Biochemist: The target is YALI0D11125p from Yarrowia: MSFPTTPRINSGLLGDFYGKTVRIIGKVESQDGEIVNLDANGPVKVKSDGSDYVVGHFYEVVGKVEGSDQIVGLTATDFGENINPEQVKKLVGYCQKFPSVFGEA

The starting minibinder is: DERELERFLERNPGAVRELYARAVERRPDIFGELSFELFAHFAISELKQRLARSGDPFEAFNEFVEELESA

Predicted complex (target, then binder):
Amino acid sequence: MSFPTTPRINSGLLGDFYGKTVRIIGKVESQDGEIVNLDANGPVKVKSDGSDYVVGHFYEVVGKVEGSDQIVGLTATDFGENINPEQVKKLVGYCQKFPSVFGEA
Amino acid sequence: DERELERFLERNPGAVRELYARAVERRPDIFGELSFELFAHFAISELKQRLARSGDPFEAFNEFVEELESA
């Protein structure tokens, strides 16, 4: 029996997942206090719990969607800087085509 | 827990590389265009979620292999 996992989405789907927990892979563009500006095929604001994000690195952020452009970050994993954003887009698209394996809302 | 996954991977060196090879063989249109580095991050993320549910890293790994090959 498959265990449901948290869905991976990009910026454009945030509005469809209000109140849900999601996974977002994106590159940190800047951090302004508690707000981390992430590029995940579009802008996403991450409200940090005080964790340090490295500008220019890719992260996978697990967070709860609080708006059409914002999530509250629960955890984040540093993927480093050697990540191709087009490959990320393809991977996220693949996960969305198989939600029973890679997560449902 | 994350320490359990780390120990499992230390005891099973090459497990993620083998998983990548299987994924590329199954879906070259998807995984053949991903770097191993990105794939490894993805796979570890998926294994952590499954480990949190099952509590057994070997079961989490085998379940993920089956699911990946069925997708």
């Amino acid at each position: 029996m498959s265990f449901p996992t948290t869905p991976r989405i990009n910026s454009g789907l945030l509005g469809d997942f209000y109140g849900k927990t999601v996974r977002i892979i994106g590159k940190v563009e800047s951090q302004d206090g508690e707000i981390v500006n992430l590029d995940a095929n579009g802008p996403v604001k991450v409200k940090s719990d005080g964790s340090d994000y490295v500008v220019g690195h890719f992260y996978e952020v697990v967070g709860k969607v609080e708006g059409s452009d914002q999530i509250v970050g629960l955890t984040a994993t540093d993927f480093g800087e050697n990540i191709n954003p087009e490959q990320v887009k393809k991977l996220v698209g693949y996960c969305q085509k198989f939600p029973s394996v890679f997560g449902e809302a | 827990d994350e320490r359990e996954l780390e120990r499992f991977l230390e005891r099973n060196p090459g497990a993620v590389r083998e998983l990548y090879a299987r994924a590329v063989e199954r879906r070259p249109d998807i995984f053949g265009e991903l770097s191993f580095e990105l794939f490894a991050h993805f796979a570890i993320s998926e294994l952590k979620q499954r480990l949190a549910r099952s509590g057994d890293p070997f079961e989490a790994f085998n379940e993920f292999v089956e699911e990946l090959e069925s997708a």

Structural biologist: Every structure and effect on binding here is computed rather than measured.

Biochemist: Does H41G/Q49E sacrifice binding strength?

Structural biologist: Yes, predicted strength falls, so the starting design remains our reference. The binder's His41 rests against target Phe79 and hydrogen-bonds to its backbone, which glycine, lacking a side chain, no longer does. Glu49 gains a salt bridge to target Arg23 but loses Thr5 and Thr6, and the binder shifts.

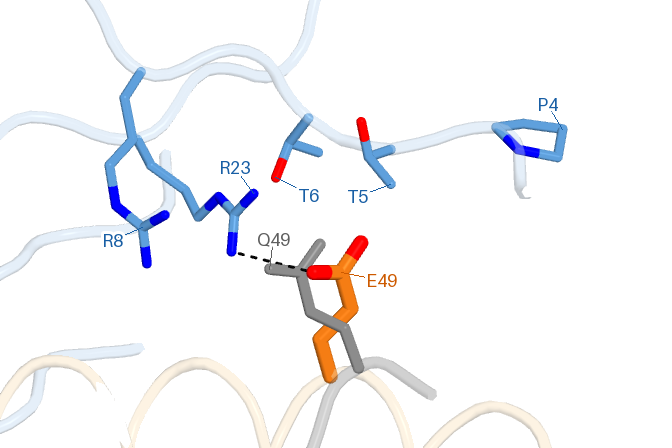
Q49E near target Thr6 and Arg23, with the old side chain gray, the new orange and target residues blue. In every panel, a dashed line is a polar contact in that particular model; the discussion ignores those that don't recur across predictions.

Biochemist: Would E37A/R50K be worth keeping?

Structural biologist: No, predicted binding declines sharply. The binder's Glu37 and Arg50 originally hydrogen-bond to target Asn82 and the Val101 backbone, respectively. Shorter side chains may forfeit those links, but this design cannot be placed reliably.

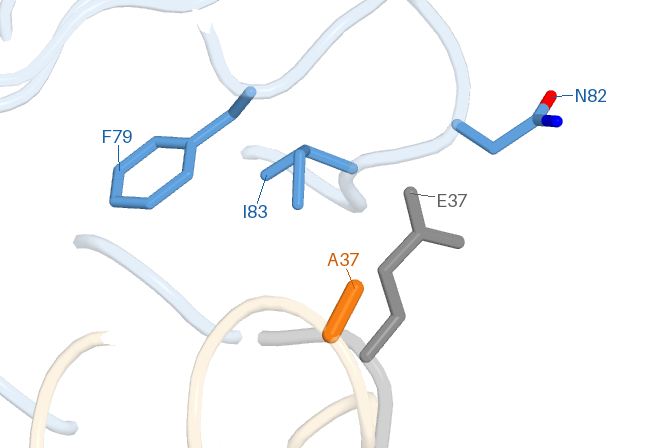
E37A beside target Phe79, Asn82 and Ile83.

Biochemist: How's binding affected by Q49E/R53Y?

Structural biologist: Hardly at all in the predictions, so the reference stands. Glu49 keeps the hydrogen bond to the target's Thr6 backbone, and Tyr53 lies against target Phe3 as arginine did.

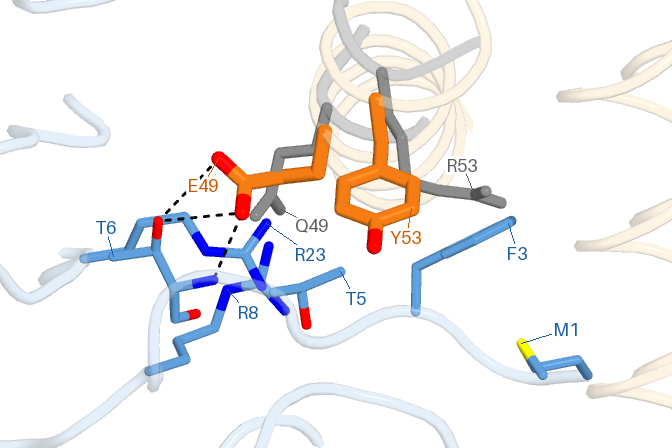
Q49E/R53Y with target Phe3, Thr6 and Arg23.

Biochemist: Does E46L/E67Q improve binding?

Structural biologist: No, it makes predicted binding worse. Leu46 trades a salt bridge with target Arg8 for nonpolar contact with Phe102, perhaps a poor exchange. Gln67 leaves target Ser2 and Val101 for the Ser100 backbone.

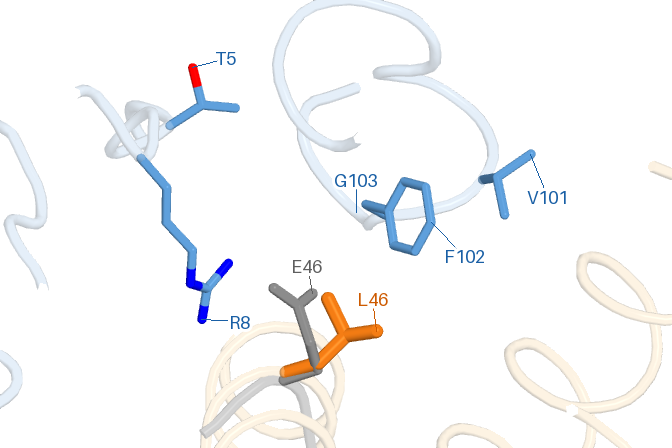
E46L near target Arg8 and Phe102.

Biochemist: Does L34Q/L68Q cost binding strength?

Structural biologist: Yes, the predicted loss is large, with no dependable arrangement of the complex. In the reference, Leu34 nestles against target Gln87 and Leu91, while Leu68 grazes Tyr94 and Phe102. Polar glutamines may disrupt hydrophobic packing there or within the binder.

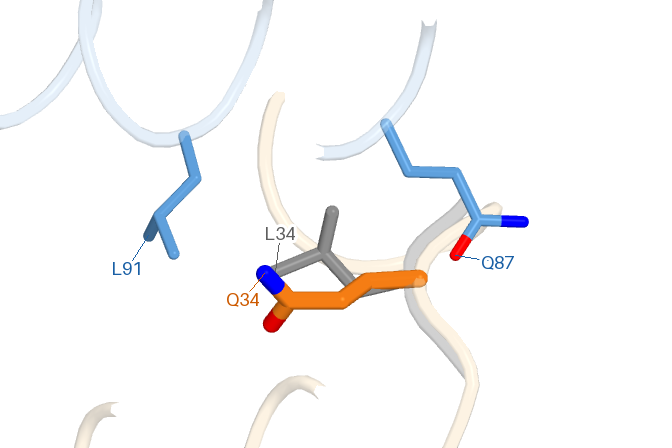
L34Q overlaid on the reference pose, beside target Gln87 and Leu91.

Biochemist: If F42K/A71L were adopted, would it be worth keeping?

Structural biologist: No, expected binding drops steeply, and the binder's placement becomes uncertain. Its Phe42 normally sits among target Arg8, Leu91, Cys95 and Phe102, and its Ala71 meets Phe98. Lysine plausibly suits neither that oily patch nor the nearby positive charge, though the substitutions aren't separated.

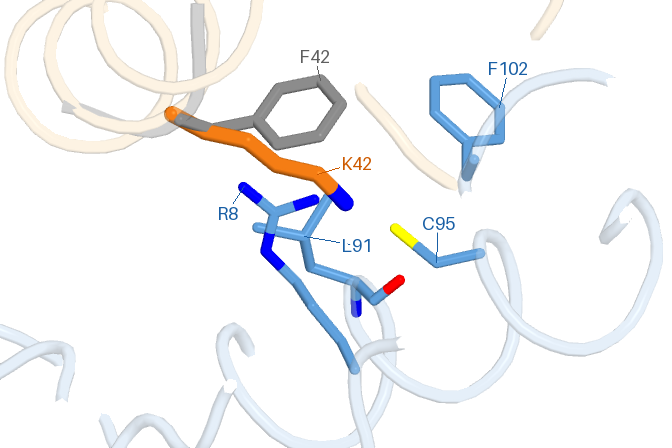
F42K overlaid on the reference pose, among target Arg8, Leu91, Cys95 and Phe102.

Biochemist: What does E37Q/L68A do to binding?

Structural biologist: It weakens it greatly, by prediction. Gln37 touches target Asn82 and Ile83 without glutamate's hydrogen bond. Binder position 68 hardly reaches the target either way, so alanine might instead loosen the binder's own core.

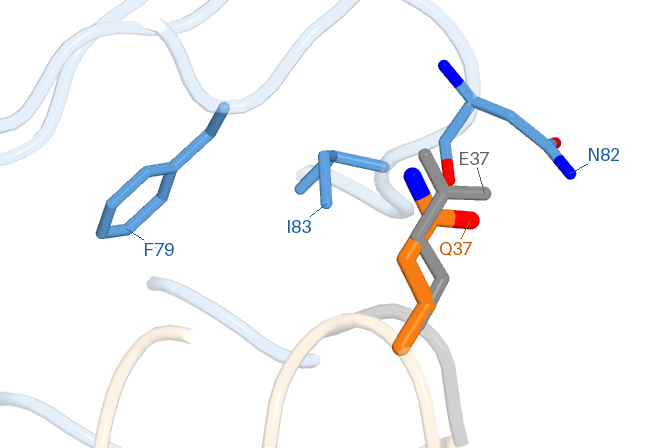
E37Q beside target Asn82 and Ile83.

Biochemist: Does E63R/V65S improve binding?

Structural biologist: Yes, predicted binding improves, and this design becomes the reference. The contacts don't explain why: Glu63 only brushes the target's first three residues, and Arg63, Val65 and Ser65 all lack a consistent target partner.

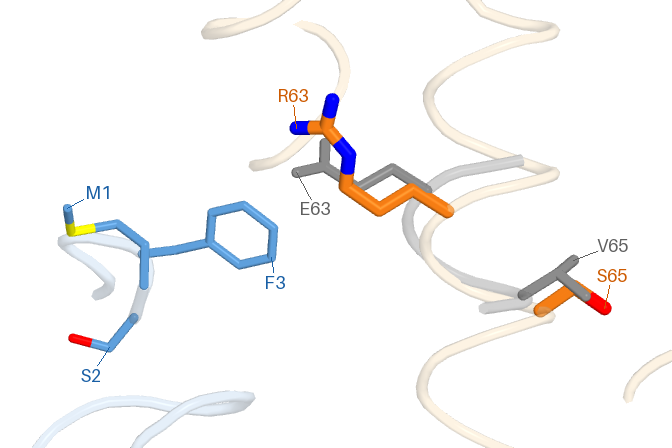
E63R/V65S with target Met1, Ser2 and Phe3.

Biochemist: Does E46Q/E67N sacrifice binding strength?

Structural biologist: Yes, modelled strength falls. Gln46 hydrogen-bonds to target Arg8 and the Phe102 backbone, but a neutral amide cannot preserve the salt bridge. The shorter Asn67 also largely withdraws from target Val101.

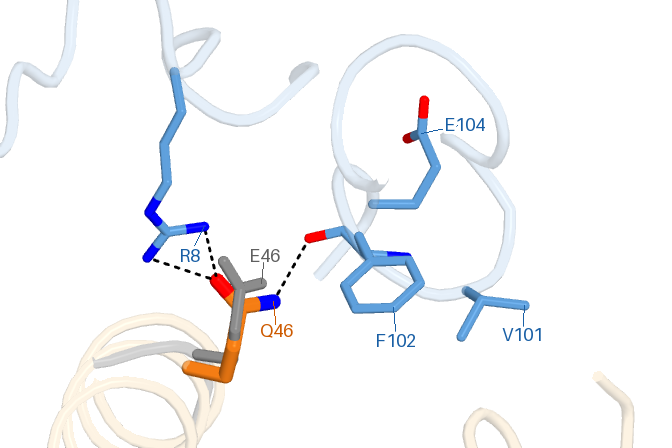
E46Q near target Arg8 and Phe102.

Biochemist: Would R27L/R53H be worth adopting?

Structural biologist: No, computed binding declines. Leu27 settles against target Tyr94, which arginine only skims, and His53 retains the contact with target Phe3, so the contacts leave the decline unexplained.

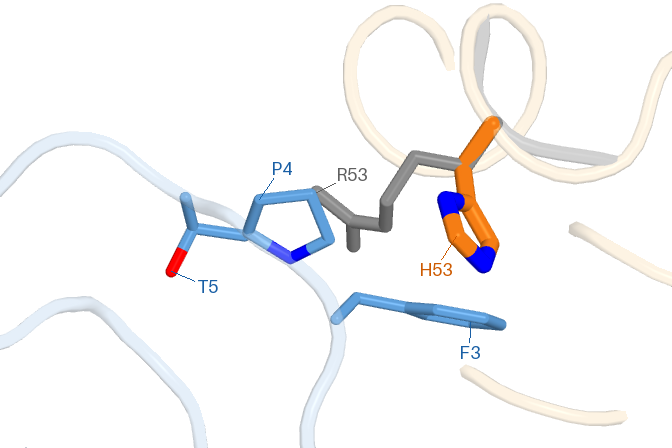
R53H beside target Phe3, Pro4 and Thr5.

Biochemist: How's binding affected by E37N/H41G?

Structural biologist: Very negatively, in the predictions. The binder loses its hydrogen bonds to target Asn82 and the Phe79 backbone, along with histidine's packing. The smaller residues probably leave that stretch of the target poorly held.

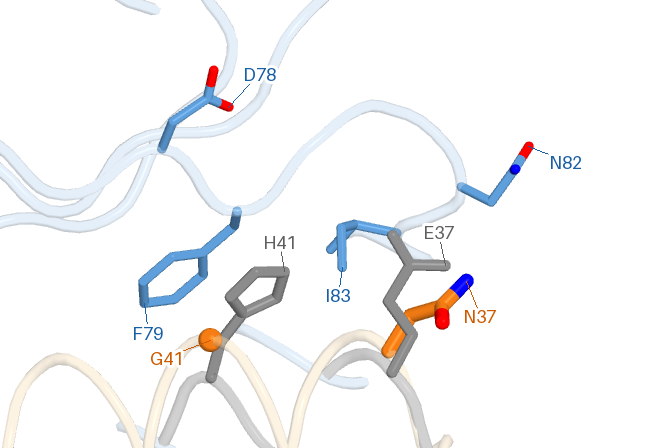
E37N/H41G with target Phe79, Asn82 and Ile83.

Biochemist: Does H41G/Q49E improve binding on the current reference?

Structural biologist: No, here predicted binding is far worse. Glu49 again pairs with target Arg23, but Gly41 gives up the grip on Phe79, and the binder's Glu37 loses target Asn82. The added salt bridge apparently cannot compensate.

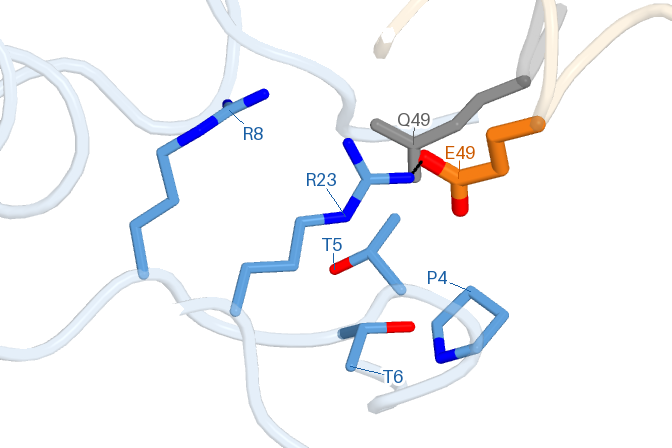
Q49E near target Thr6, Arg8 and Arg23.

Biochemist: Does E37N/A71L sacrifice binding strength?

Structural biologist: No, predicted strength is preserved, though the reference stays. With His41 present, Asn37 hydrogen-bonds to the target's Asn82 backbone. Leu71 keeps target Phe98 and swaps Tyr94 for Phe102. Both substitutions therefore seem tolerable without their earlier partners, H41G and F42K.

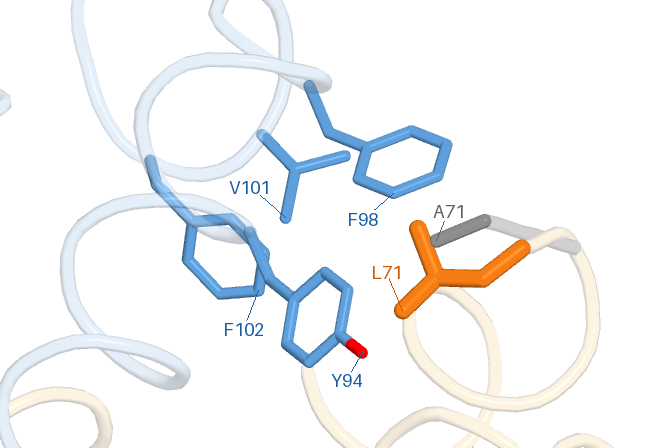
A71L among target Tyr94, Phe98 and Phe102.

Biochemist: Would F31Y/S35T be worth keeping?

Structural biologist: No, modelled binding falls heavily. Thr35 preserves the backbone hydrogen bond to target Gln87, but Tyr31 loses phenylalanine's contact with target Tyr94. The binder's Leu34, Leu38 and Phe42 also shed contacts, suggesting that the added bulk unsettles the hydrophobic face.

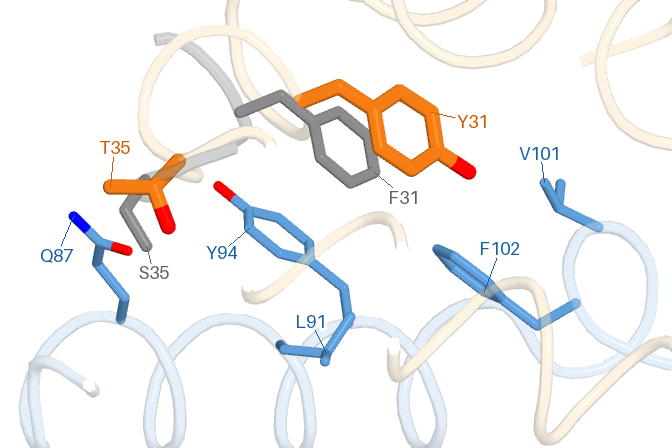
F31Y/S35T with target Gln87, Tyr94 and Phe102.

Biochemist: How does binding respond to S35E/E37R?

Structural biologist: It is predicted to suffer badly, and no trustworthy complex emerges. Arg37 reverses the charge of the residue that bonds to target Asn82. Ser35 holds target Gln87 through a backbone hydrogen bond, so glutamate might act by reshaping the binder's loop.

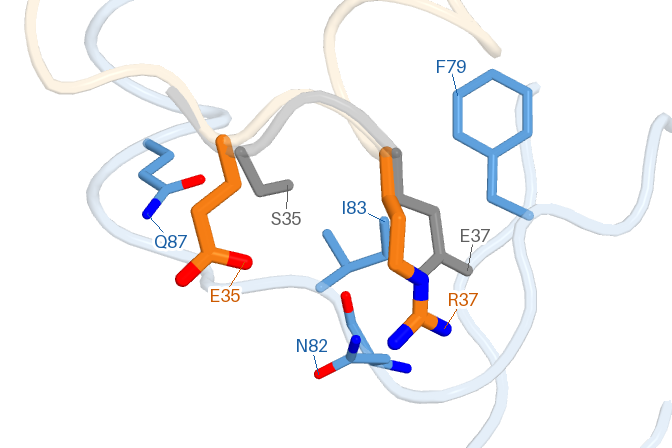
S35E/E37R overlaid on the reference pose, near target Asn82 and Gln87.

Biochemist: Does H41N/E46Q improve binding?

Structural biologist: No, expected binding is much worse. Asn41 reproduces histidine's contacts with target Phe79, while Gln46 again reduces the salt bridge with target Arg8 to a hydrogen bond. The binder also loses its links to target Cys95 and the Val101 backbone. Either substitution could contribute.

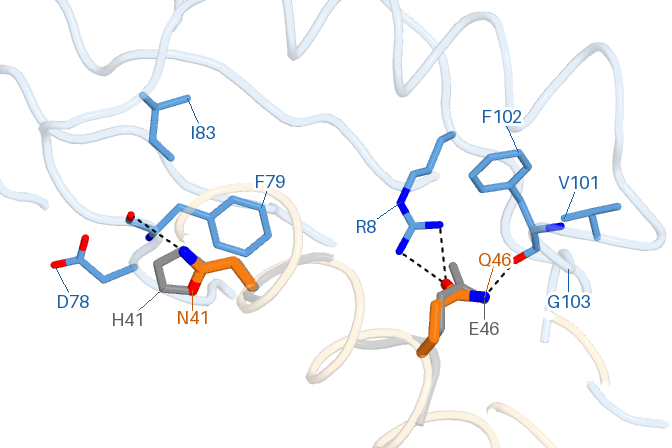
H41N/E46Q with target Arg8, Phe79 and Phe102.

Biochemist: Does D29E/R53E sacrifice binding strength?

Structural biologist: No, predicted strength improves, making this the reference. Glu29, like aspartate, only grazes target Lys90, and Glu53 lets go of target Phe3. The benefit may be indirect: the binder's Arg27 now leans on target Phe98, and its Gln49 hydrogen-bonds to Arg23.

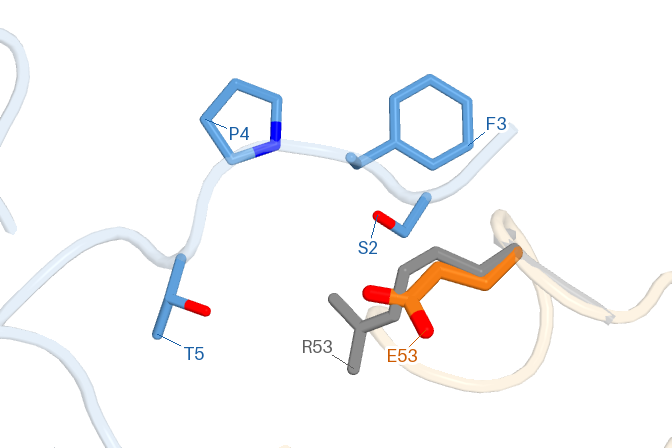
R53E with target Ser2, Phe3 and Pro4.

Biochemist: If S35K/F64E were adopted, would it be worth keeping?

Structural biologist: No, predicted binding declines sharply, leaving the geometry unresolved. Glu64 puts a charge where phenylalanine meets target Phe102, probably spoiling aromatic packing, while Lys35 may disturb the binder loop that holds target Gln87.

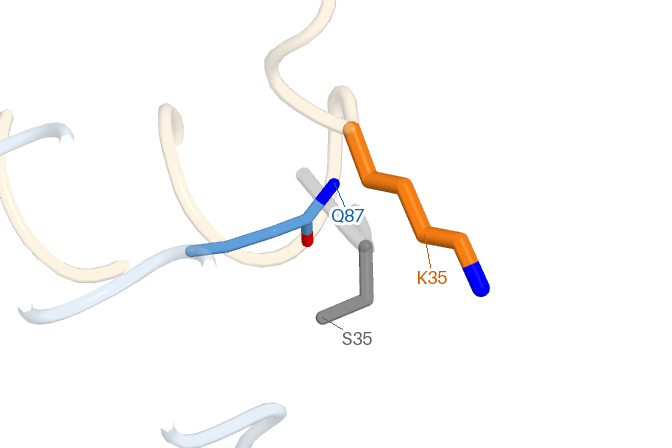
S35K overlaid on the reference pose, beside target Gln87.

Biochemist: Which design comes out best?

Structural biologist: The one carrying D29E/R53E/E63R/V65S, predicted to bind far better than the start: DERELERFLERNPGAVRELYARAVERRPEIFGELSFELFAHFAISELKQRLAESGDPFEAFNRFSEELESA

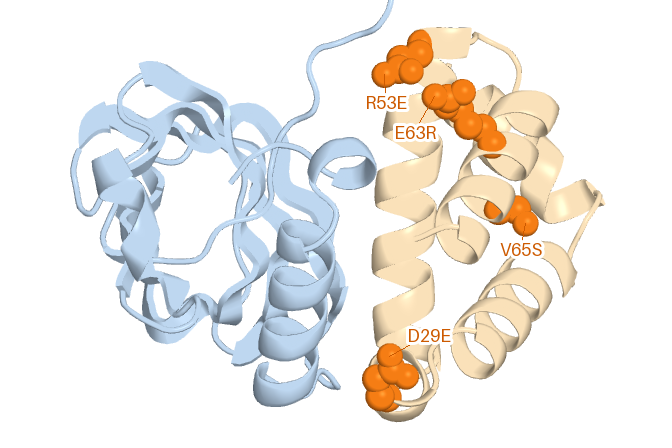
The final complex, with the target pale blue, the binder pale orange and the D29E/R53E/E63R/V65S side chains as orange spheres.

Biochemist: What does this target want from a binder?

Structural biologist: The predictions favor a hydrophobic face against the target's Leu91, Tyr94, Cys95 and Phe102, supplied by the binder's aliphatic Ile30, Leu34 and Leu38 and aromatic Phe31, Phe42 and Phe64.

Around it, they favor polar links from binder to target: Glu37 to Asn82, His41 to the Phe79 backbone, Ser45 to Arg8, Arg23 and Glu60, and a negatively charged Glu46 to Arg8. Asparagine at binder position 37, glutamate at 49 and leucine at 71 can be tolerated, depending on the accompanying substitution.

They disfavor designs that make the hydrophobic face polar, replace the binder's Ser35, His41 or Leu68, or neutralize its Glu46. Because the substitutions come in pairs, these individual preferences remain inferences. The predicted gains come from positions at or beyond the interface's edge, with its center left intact.